# Designing a helical minibinder against the arginine-rich site of a cysteine methyltransferase

## R36 and its surroundings

The residue that gives this site its character is R36 of the target, a long, positively charged side chain on a helix that also carries R37, S40, H43 and R44. R33 sits in the loop just before it. To one side lies a much greasier stretch, P65 to F69, with Y22 and N58 nearby. A binder here has to satisfy a cluster of positive charge and cover an oily patch at the same time.

The target is a cysteine methyltransferase from the Terrabacteria group, and the sequence may be a single domain of it.

Target sequence: MTFDEAVYSYLLTVPKGRVVTYGMIALAIGHPRAARRVGSALHRNPRPGEIPCHRVVNREGRLAPAFAFGGQRVQADLLLSEGVPSSERDGLLFVDLNEYLWRP

The binder is a 69-residue helical minibinder. Its helix 1 runs past H43 and S40, a loop rich in acidic residues meets R33 and R36, and helix 3 covers Y22 and the greasy stretch.

Starting design: MTDEELYQAYRGVFNKVNDELLDEDDSDETNRRFLARAGELLREIVPDPEDAERVYEFIREFLDFVVLR

Co-folded model of the target and the binder:
Amino acid sequence: MTFDEAVYSYLLTVPKGRVVTYGMIALAIGHPRAARRVGSALHRNPRPGEIPCHRVVNREGRLAPAFAFGGQRVQADLLLSEGVPSSERDGLLFVDLNEYLWRP
Amino acid sequence: MTDEELYQAYRGVFNKVNDELLDEDDSDETNRRFLARAGELLREIVPDPEDAERVYEFIREFLDFVVLR
């Protein structure tokens, strides 16, 4: 199983209404210091909409900045449709990890 | 470049540099090497220097966001 395949397999277990962090994914797949590489795997997502990359936030609960076209807002809208609201601070969007962090 | 083209440059450069630095450790030194290499690639593939700087800054922001420094 490749690193990227391990990331996607883990993400498929994260239910609607929950989020995980890049660091949690990295730890869970046996590469605890490879959060950057998890980020790269999500950029390569071969099945957008099926593999739920929108459920991944950073360790502060911050939504991903996007190069193109309202990326954090797109992520926020997807999460809201799943019952996960975001809040804004200084133009950045955050999920309350105390409420929504996935603990399998 | 269109916004879609700039977005694809962002993704492509991030992924390519990550592959070149198959370093599993998130560290300040690895991050510095990552950004230096990303800058080199962007100057090669993004003709407008203002566009290249926009993509570079977005790569920097995303890297900081993922590794949380």

Nobody has measured binding here: the structures and the rankings below are both computed by a structure prediction model.

## Helix 1 over S40, and the loop at R33

The first design makes the change F14Q, in the middle of helix 1, and ranks about level with the starting design, which remains the current lead. F14 packs on the target's S40 and H43. Q14 keeps only marginal contact with them, and nearby the hydrogen bond from the binder's Y10 to H43 disappears. Those losses would suggest a lower rank, so the contacts don't explain the tie.

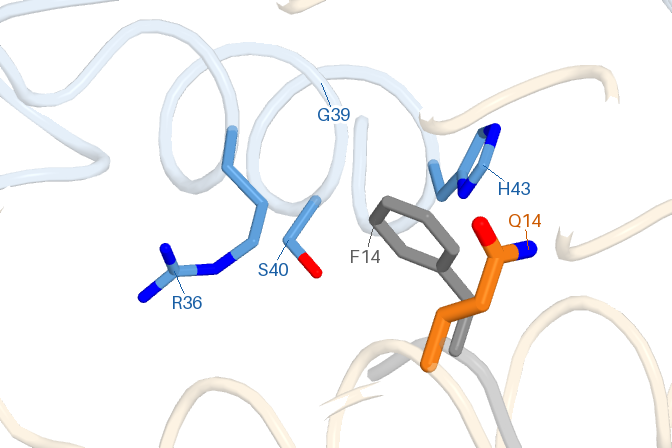
Close-up of F14Q with target residues R36, G39, S40 and H43; the old side chain is gray, the new one orange and the target's residues blue. Dashes in these pictures mark polar contacts in a single prediction; the discussion ignores those that don't recur across predictions.

D26L, in the loop after helix 1, ranks lower, and the lead is unchanged. D26 is one of the busiest residues in the binder. Its side chain hydrogen-bonds to the backbone of the target's A35 and R36 and forms a salt bridge with R36, while its backbone pairs with that of R33. L26 is not placed with any confidence. A likely reason is that leucine, uncharged and nonpolar, can replace neither the salt bridge nor the side chain's hydrogen bonds.

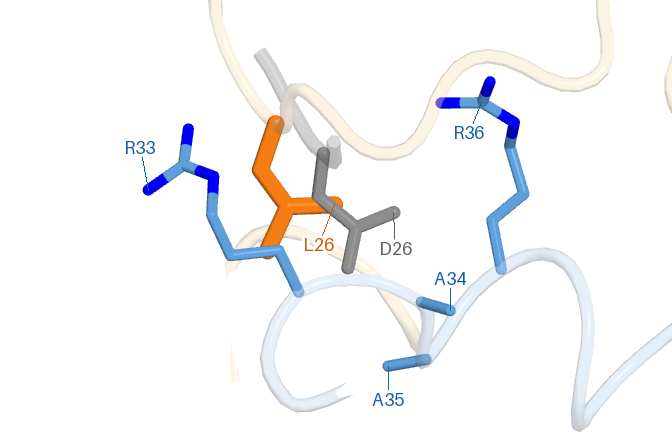
Close-up of D26L with target residues R33, A34, A35 and R36.

## The greasy stretch and H43

F58L, on helix 3, ranks far higher and becomes the current lead. F58 packs on the target's A66 and F67, whereas L58 has no lasting contact with the target at all. The salt bridge between the binder's D26 and R36 is also lost, although D26's hydrogen bonds stay. On contacts alone this looks like a step backwards, and they give no explanation for the gain.

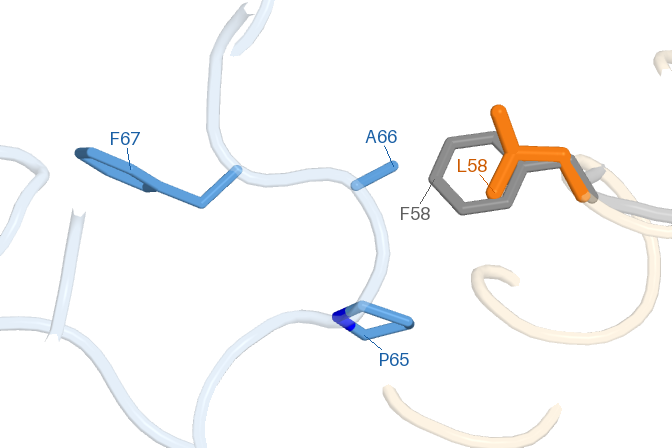
Close-up of F58L with target residues P65, A66 and F67.

Y7A, near the start of helix 1, falls far below the lead and is not carried forward. In the lead, Y7 packs on the target's A68 and F69, and its side chain hydrogen-bonds to the backbone of A68. A7 reaches none of this. Around it, the binder's D3 comes away from F69, and R11 loses its hydrogen bond to the backbone of H43. The probable cause is size: alanine is too small to fill tyrosine's place, and it has no polar group to replace the hydrogen bond.

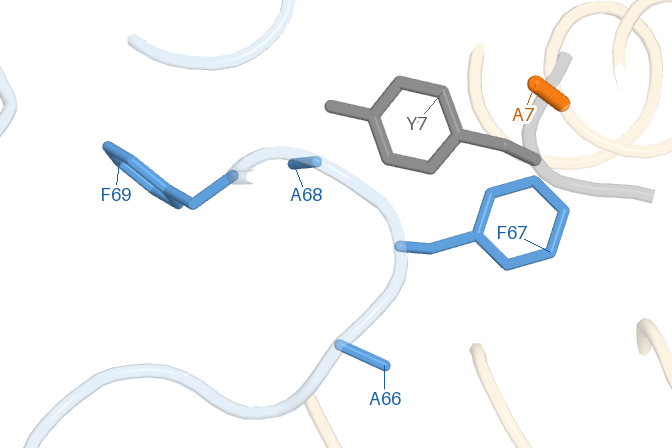
Close-up of Y7A with target residues A66, F67, A68 and F69.

One turn further along helix 1, Y10V ranks about the same as the lead, which stays in place. Y10 hydrogen-bonds to the target's H43 and packs on H43 and A66. V10 packs on F67 instead. The neighbors shift too: R11 and N15 gain packing on H43 and S40, while R11's hydrogen bond to the backbone of H43 is lost. The new packing may roughly pay for the lost hydrogen bonds.

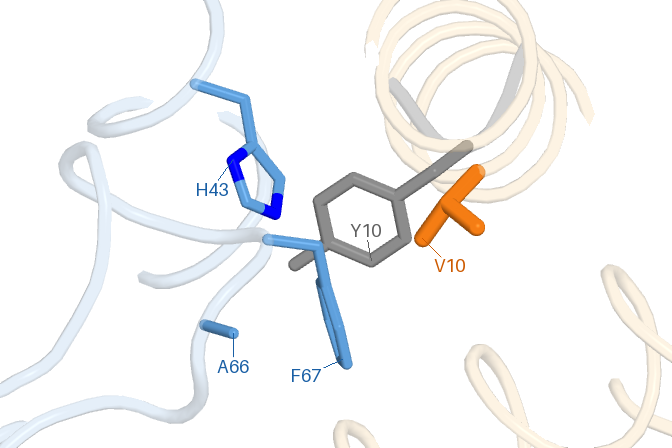
Close-up of Y10V with target residues H43, A66 and F67.

Position 14 comes up again with F14H, which ranks far lower; the lead does not move. In the lead, F14 packs on the target's R36, S40 and H43. H14 still packs on S40 and H43 but no longer on R36. On helix 3, F62 loses its packing on Y22 and V67 its packing on R36. Those are modest losses for so large a drop, especially since glutamine at this position held level with even less contact, so the cause remains unclear.

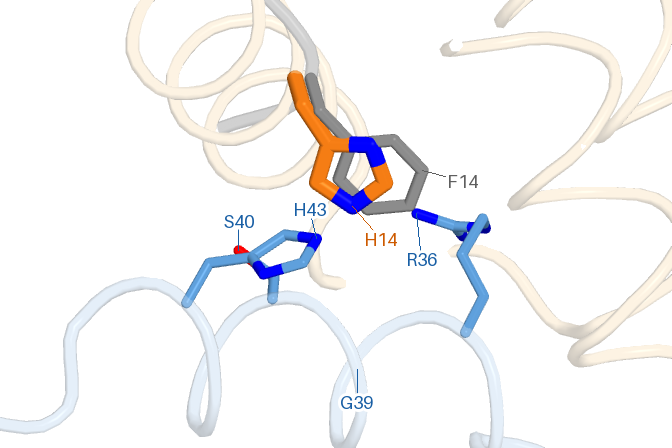
Close-up of F14H with target residues R36, G39, S40 and H43.

## Acids and amides facing R36 and R44

The next design carries two changes, D19R on helix 1 and D26E in the loop, and ranks far lower than the lead. D19 forms a salt bridge with the target's R44, and D26 has its network with R33, A34, A35 and R36. Neither R19 nor E26 is confidently placed. Arginine would put positive charge where the target is already positive, a plausible handicap, but with both changes made together the drop cannot be assigned to either.

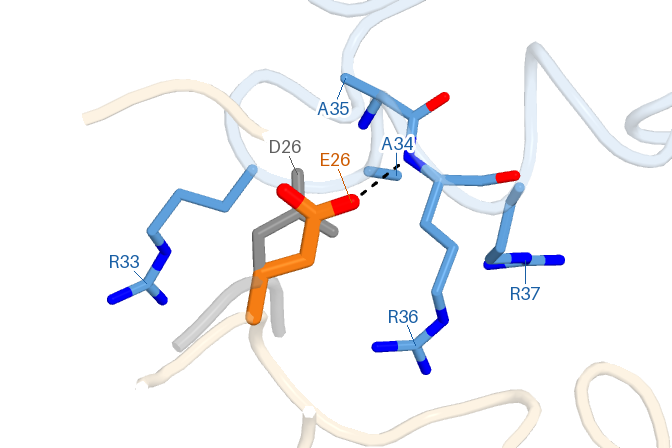
Close-up of D26E with target residues R33, A34, A35, R36 and R37.

N18D, one residue before D19, also ranks lower, and the lead carries on. N18 hydrogen-bonds to the target's R36 and S40. D18 keeps the bond to S40 and gains salt bridges with R36 and R44, which sounds like an improvement. Yet N15 loses its hydrogen bond to S40, and the backbones of L21 and L22 lose theirs to R36 and R37. The added charge may simply not make up for the hydrogen bonds lost around it.

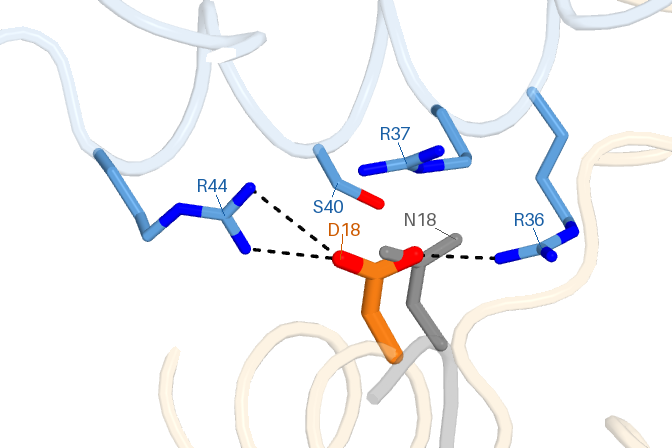
Close-up of N18D with target residues R36, R37, S40 and R44.

## Helix 3, from Y22 to R59

L58V and V66H, both on helix 3, are made together, and the design ranks far lower than the lead. L58 had no lasting target contact to lose. V66 packs on the target's Y22 and A35, a small nonpolar contact that the larger, more polar histidine may not suit. Neither new residue is placed confidently, and the pair cannot be separated, so that reading of V66H is tentative.

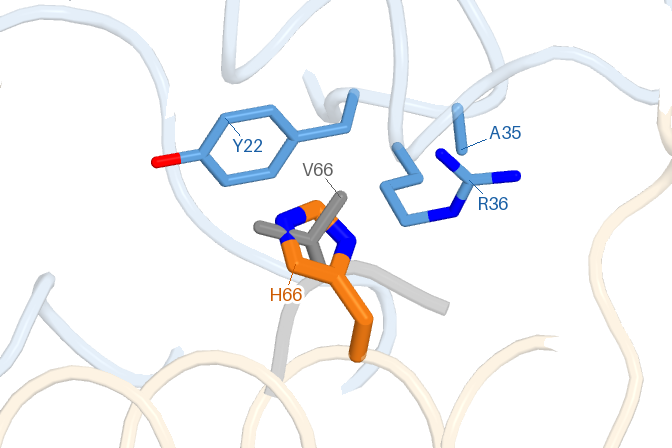
Close-up of V66H with target residues Y22, A35 and R36.

Another pair on the same helix, F62Y and F65L, ranks higher and becomes the current lead. F62 packs on the target's Y22, G39 and H43. Y62 keeps all three, adds A64 and P65, and its side chain hydrogen-bonds to the backbone of G39. F65 packs on a broad group from Y22 to P65. L65 keeps Y22, N58 and R62 but gives up L63, A64 and P65, while its backbone still hydrogen-bonds to N58. Tyrosine retains phenylalanine's aromatic ring and adds a polar group, which may help, but the contribution of each change is not resolved.

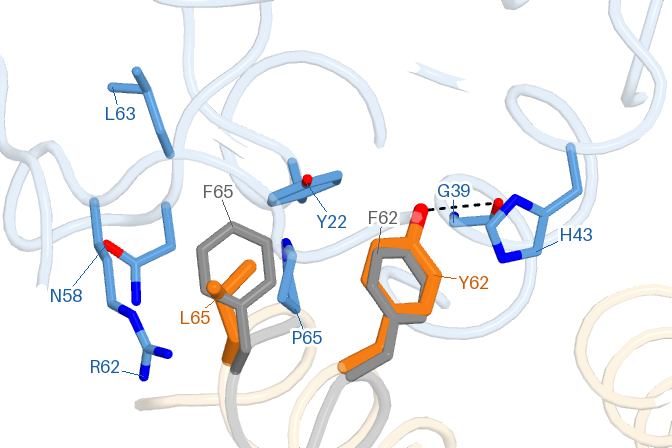
Close-up of F65L and F62Y with target residues Y22, G39, H43, N58, R62, L63 and P65.

L21V on helix 1 and Y62M on helix 3 then come together, and this design drops far below the lead. L21's backbone hydrogen-bonds to the target's R36, and V21 only grazes that residue. M62 packs on A64, P65 and A66 but loses Y22, G39 and H43, along with the hydrogen bond to the backbone of G39. Methionine has neither an aromatic ring nor a hydroxyl group, so it is a plausible contributor, though the loss at L21 could matter as well.

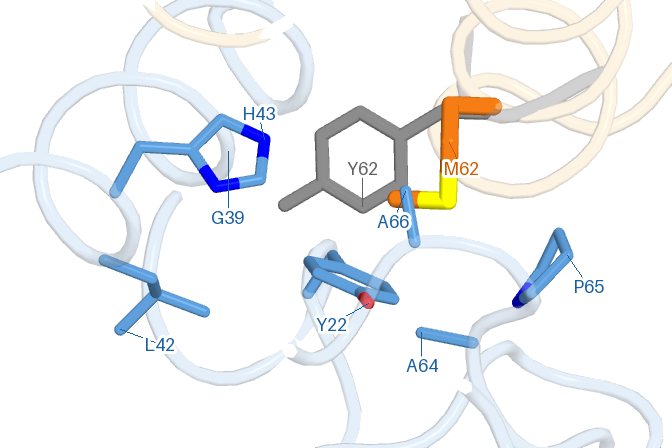
Close-up of Y62M with target residues Y22, G39, L42, H43, A64, P65 and A66.

At the end of helix 3, L68D ranks about even with the lead, which is kept. L68 packs on the target's R59 and E60. D68 forms a salt bridge with R59 but brings its negative charge close to E60. The attraction and the repulsion may roughly cancel. A few neighboring contacts also go, including the backbone hydrogen bond from L65 to N58.

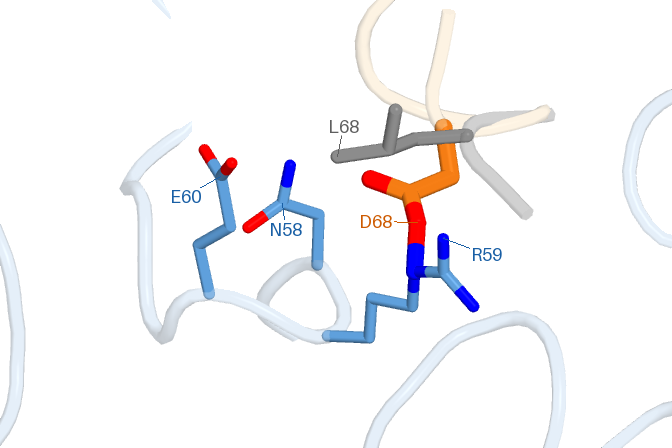
Close-up of L68D with target residues N58, R59 and E60.

V67T, one residue earlier, ranks higher and takes over as the current lead. V67 packs on the target's R36, and T67 does the same, with no other contact recorded as gained or lost. The two side chains are close in size, so the difference may lie in threonine's hydroxyl group, which is better suited to lying beside a charged residue.

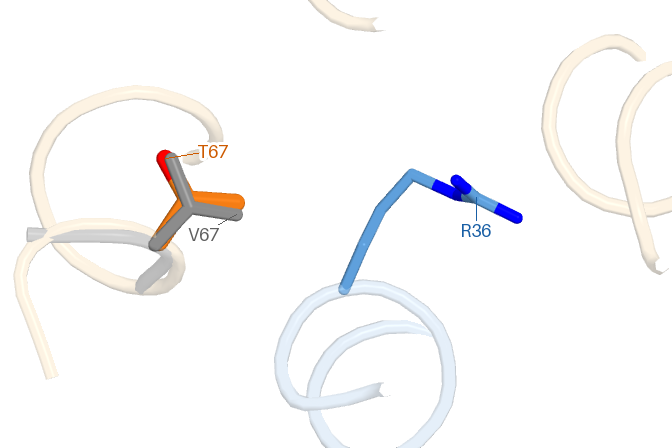
Close-up of V67T with target residue R36.

## Around R36 again, from S40 to the R33 loop

F14Y ranks higher than the lead and replaces it. Y14 keeps the packing of F14 on the target's S40 and H43, and its side chain adds a hydrogen bond to the backbone of R36. N18 also gains packing on R37, while V66 loses its contact with G39. Keeping the aromatic ring while adding a hydroxyl group is the likely advantage.

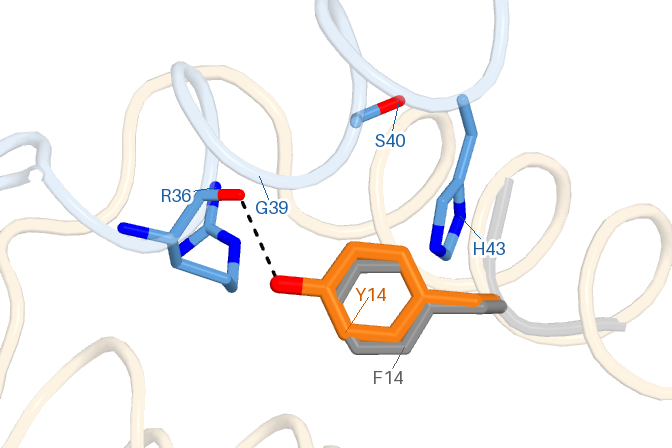
Close-up of F14Y with target residues R36, G39, S40 and H43.

D26E, now on its own, ranks far below the lead. E26 still packs on the target's R33, A34 and A35, and its side chain still hydrogen-bonds to the backbone of A35 and R36. What goes is the backbone-to-backbone hydrogen bond with R33, together with contacts elsewhere: D3 with F69, N18 with S40, and the backbone of L22 with R36. The charge is the same, so the extra length of glutamate is the likely problem.

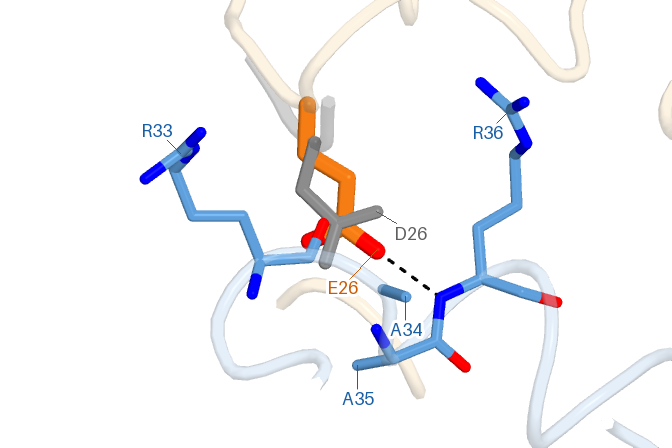
Close-up of D26E with target residues R33, A34, A35 and R36.

T67E ranks far lower too, leaving the lead as it was. T67 packs on the target's R36. An acid facing an arginine might be expected to form a salt bridge, but E67 shows no lasting contact. Y62 loses its hydrogen bond to the backbone of G39, V66 its packing on A35, and the backbone of L22 its hydrogen bond to R36. The larger, charged side chain may fit poorly where a small one sat well.

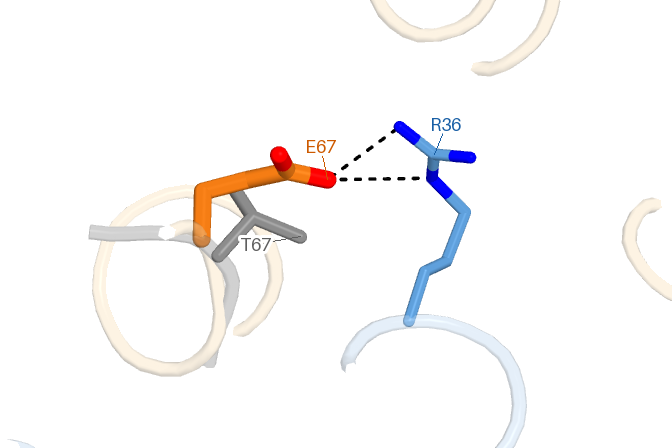
Close-up of T67E with target residue R36.

The best design overall is therefore the one that carries F58L, F62Y, F65L, V67T and F14Y. It ranks far higher than the starting design, and its interface is predicted with confidence.

Final design: MTDEELYQAYRGVYNKVNDELLDEDDSDETNRRFLARAGELLREIVPDPEDAERVYELIREYLDLVTLR

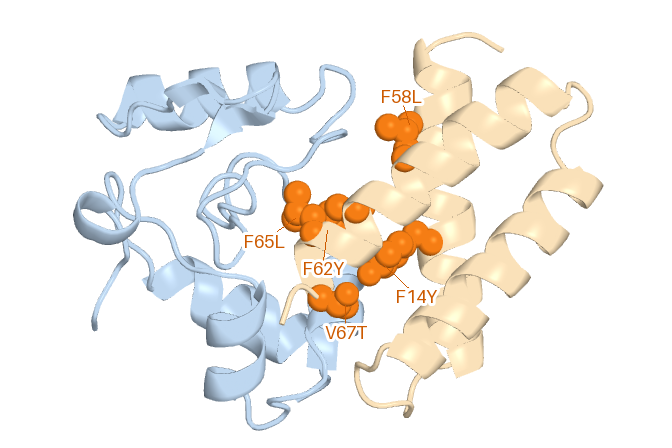
The whole final complex, with the target in pale blue, the binder in pale orange and the side chains that differ from the start as orange spheres.

## What this target wants from a binder

Around the target's R33 and R36, the predictions favor a short acid at binder position 26. Aspartate outranks both leucine and the longer glutamate, so charge alone is not enough. At position 18, asparagine is favored over aspartate, even though the acid gains salt bridges. D19 pairs with the target's R44, but its replacement was only tried alongside D26E, so its own weight is unknown. At position 67, beside R36, a small side chain with a hydroxyl group is favored: threonine ranks above valine and far above glutamate.

Over S40 and H43, position 14 does best as tyrosine. Phenylalanine and glutamine rank about level below it, and histidine is the one to avoid. Position 10 is more forgiving, since valine holds level with tyrosine. Against A68 and F69, position 7 needs a large side chain, and tyrosine is far better than alanine.

On helix 3, leucine is strongly favored over phenylalanine at position 58, for reasons the contacts don't show. Tyrosine at 62 with leucine at 65 is a favorable pair, though neither can be credited alone. Methionine at 62 and histidine at 66 appear only in paired changes that rank far lower, so they are best treated with caution rather than ruled out. Position 68 tolerates either leucine or aspartate.

The broader lesson is that adding charge against this arginine-rich surface is not a dependable gain. What the predictions favor is a well-fitted aspartate in the loop, aromatic side chains with a hydroxyl group at 7, 14 and probably 62, and a small polar residue next to R36.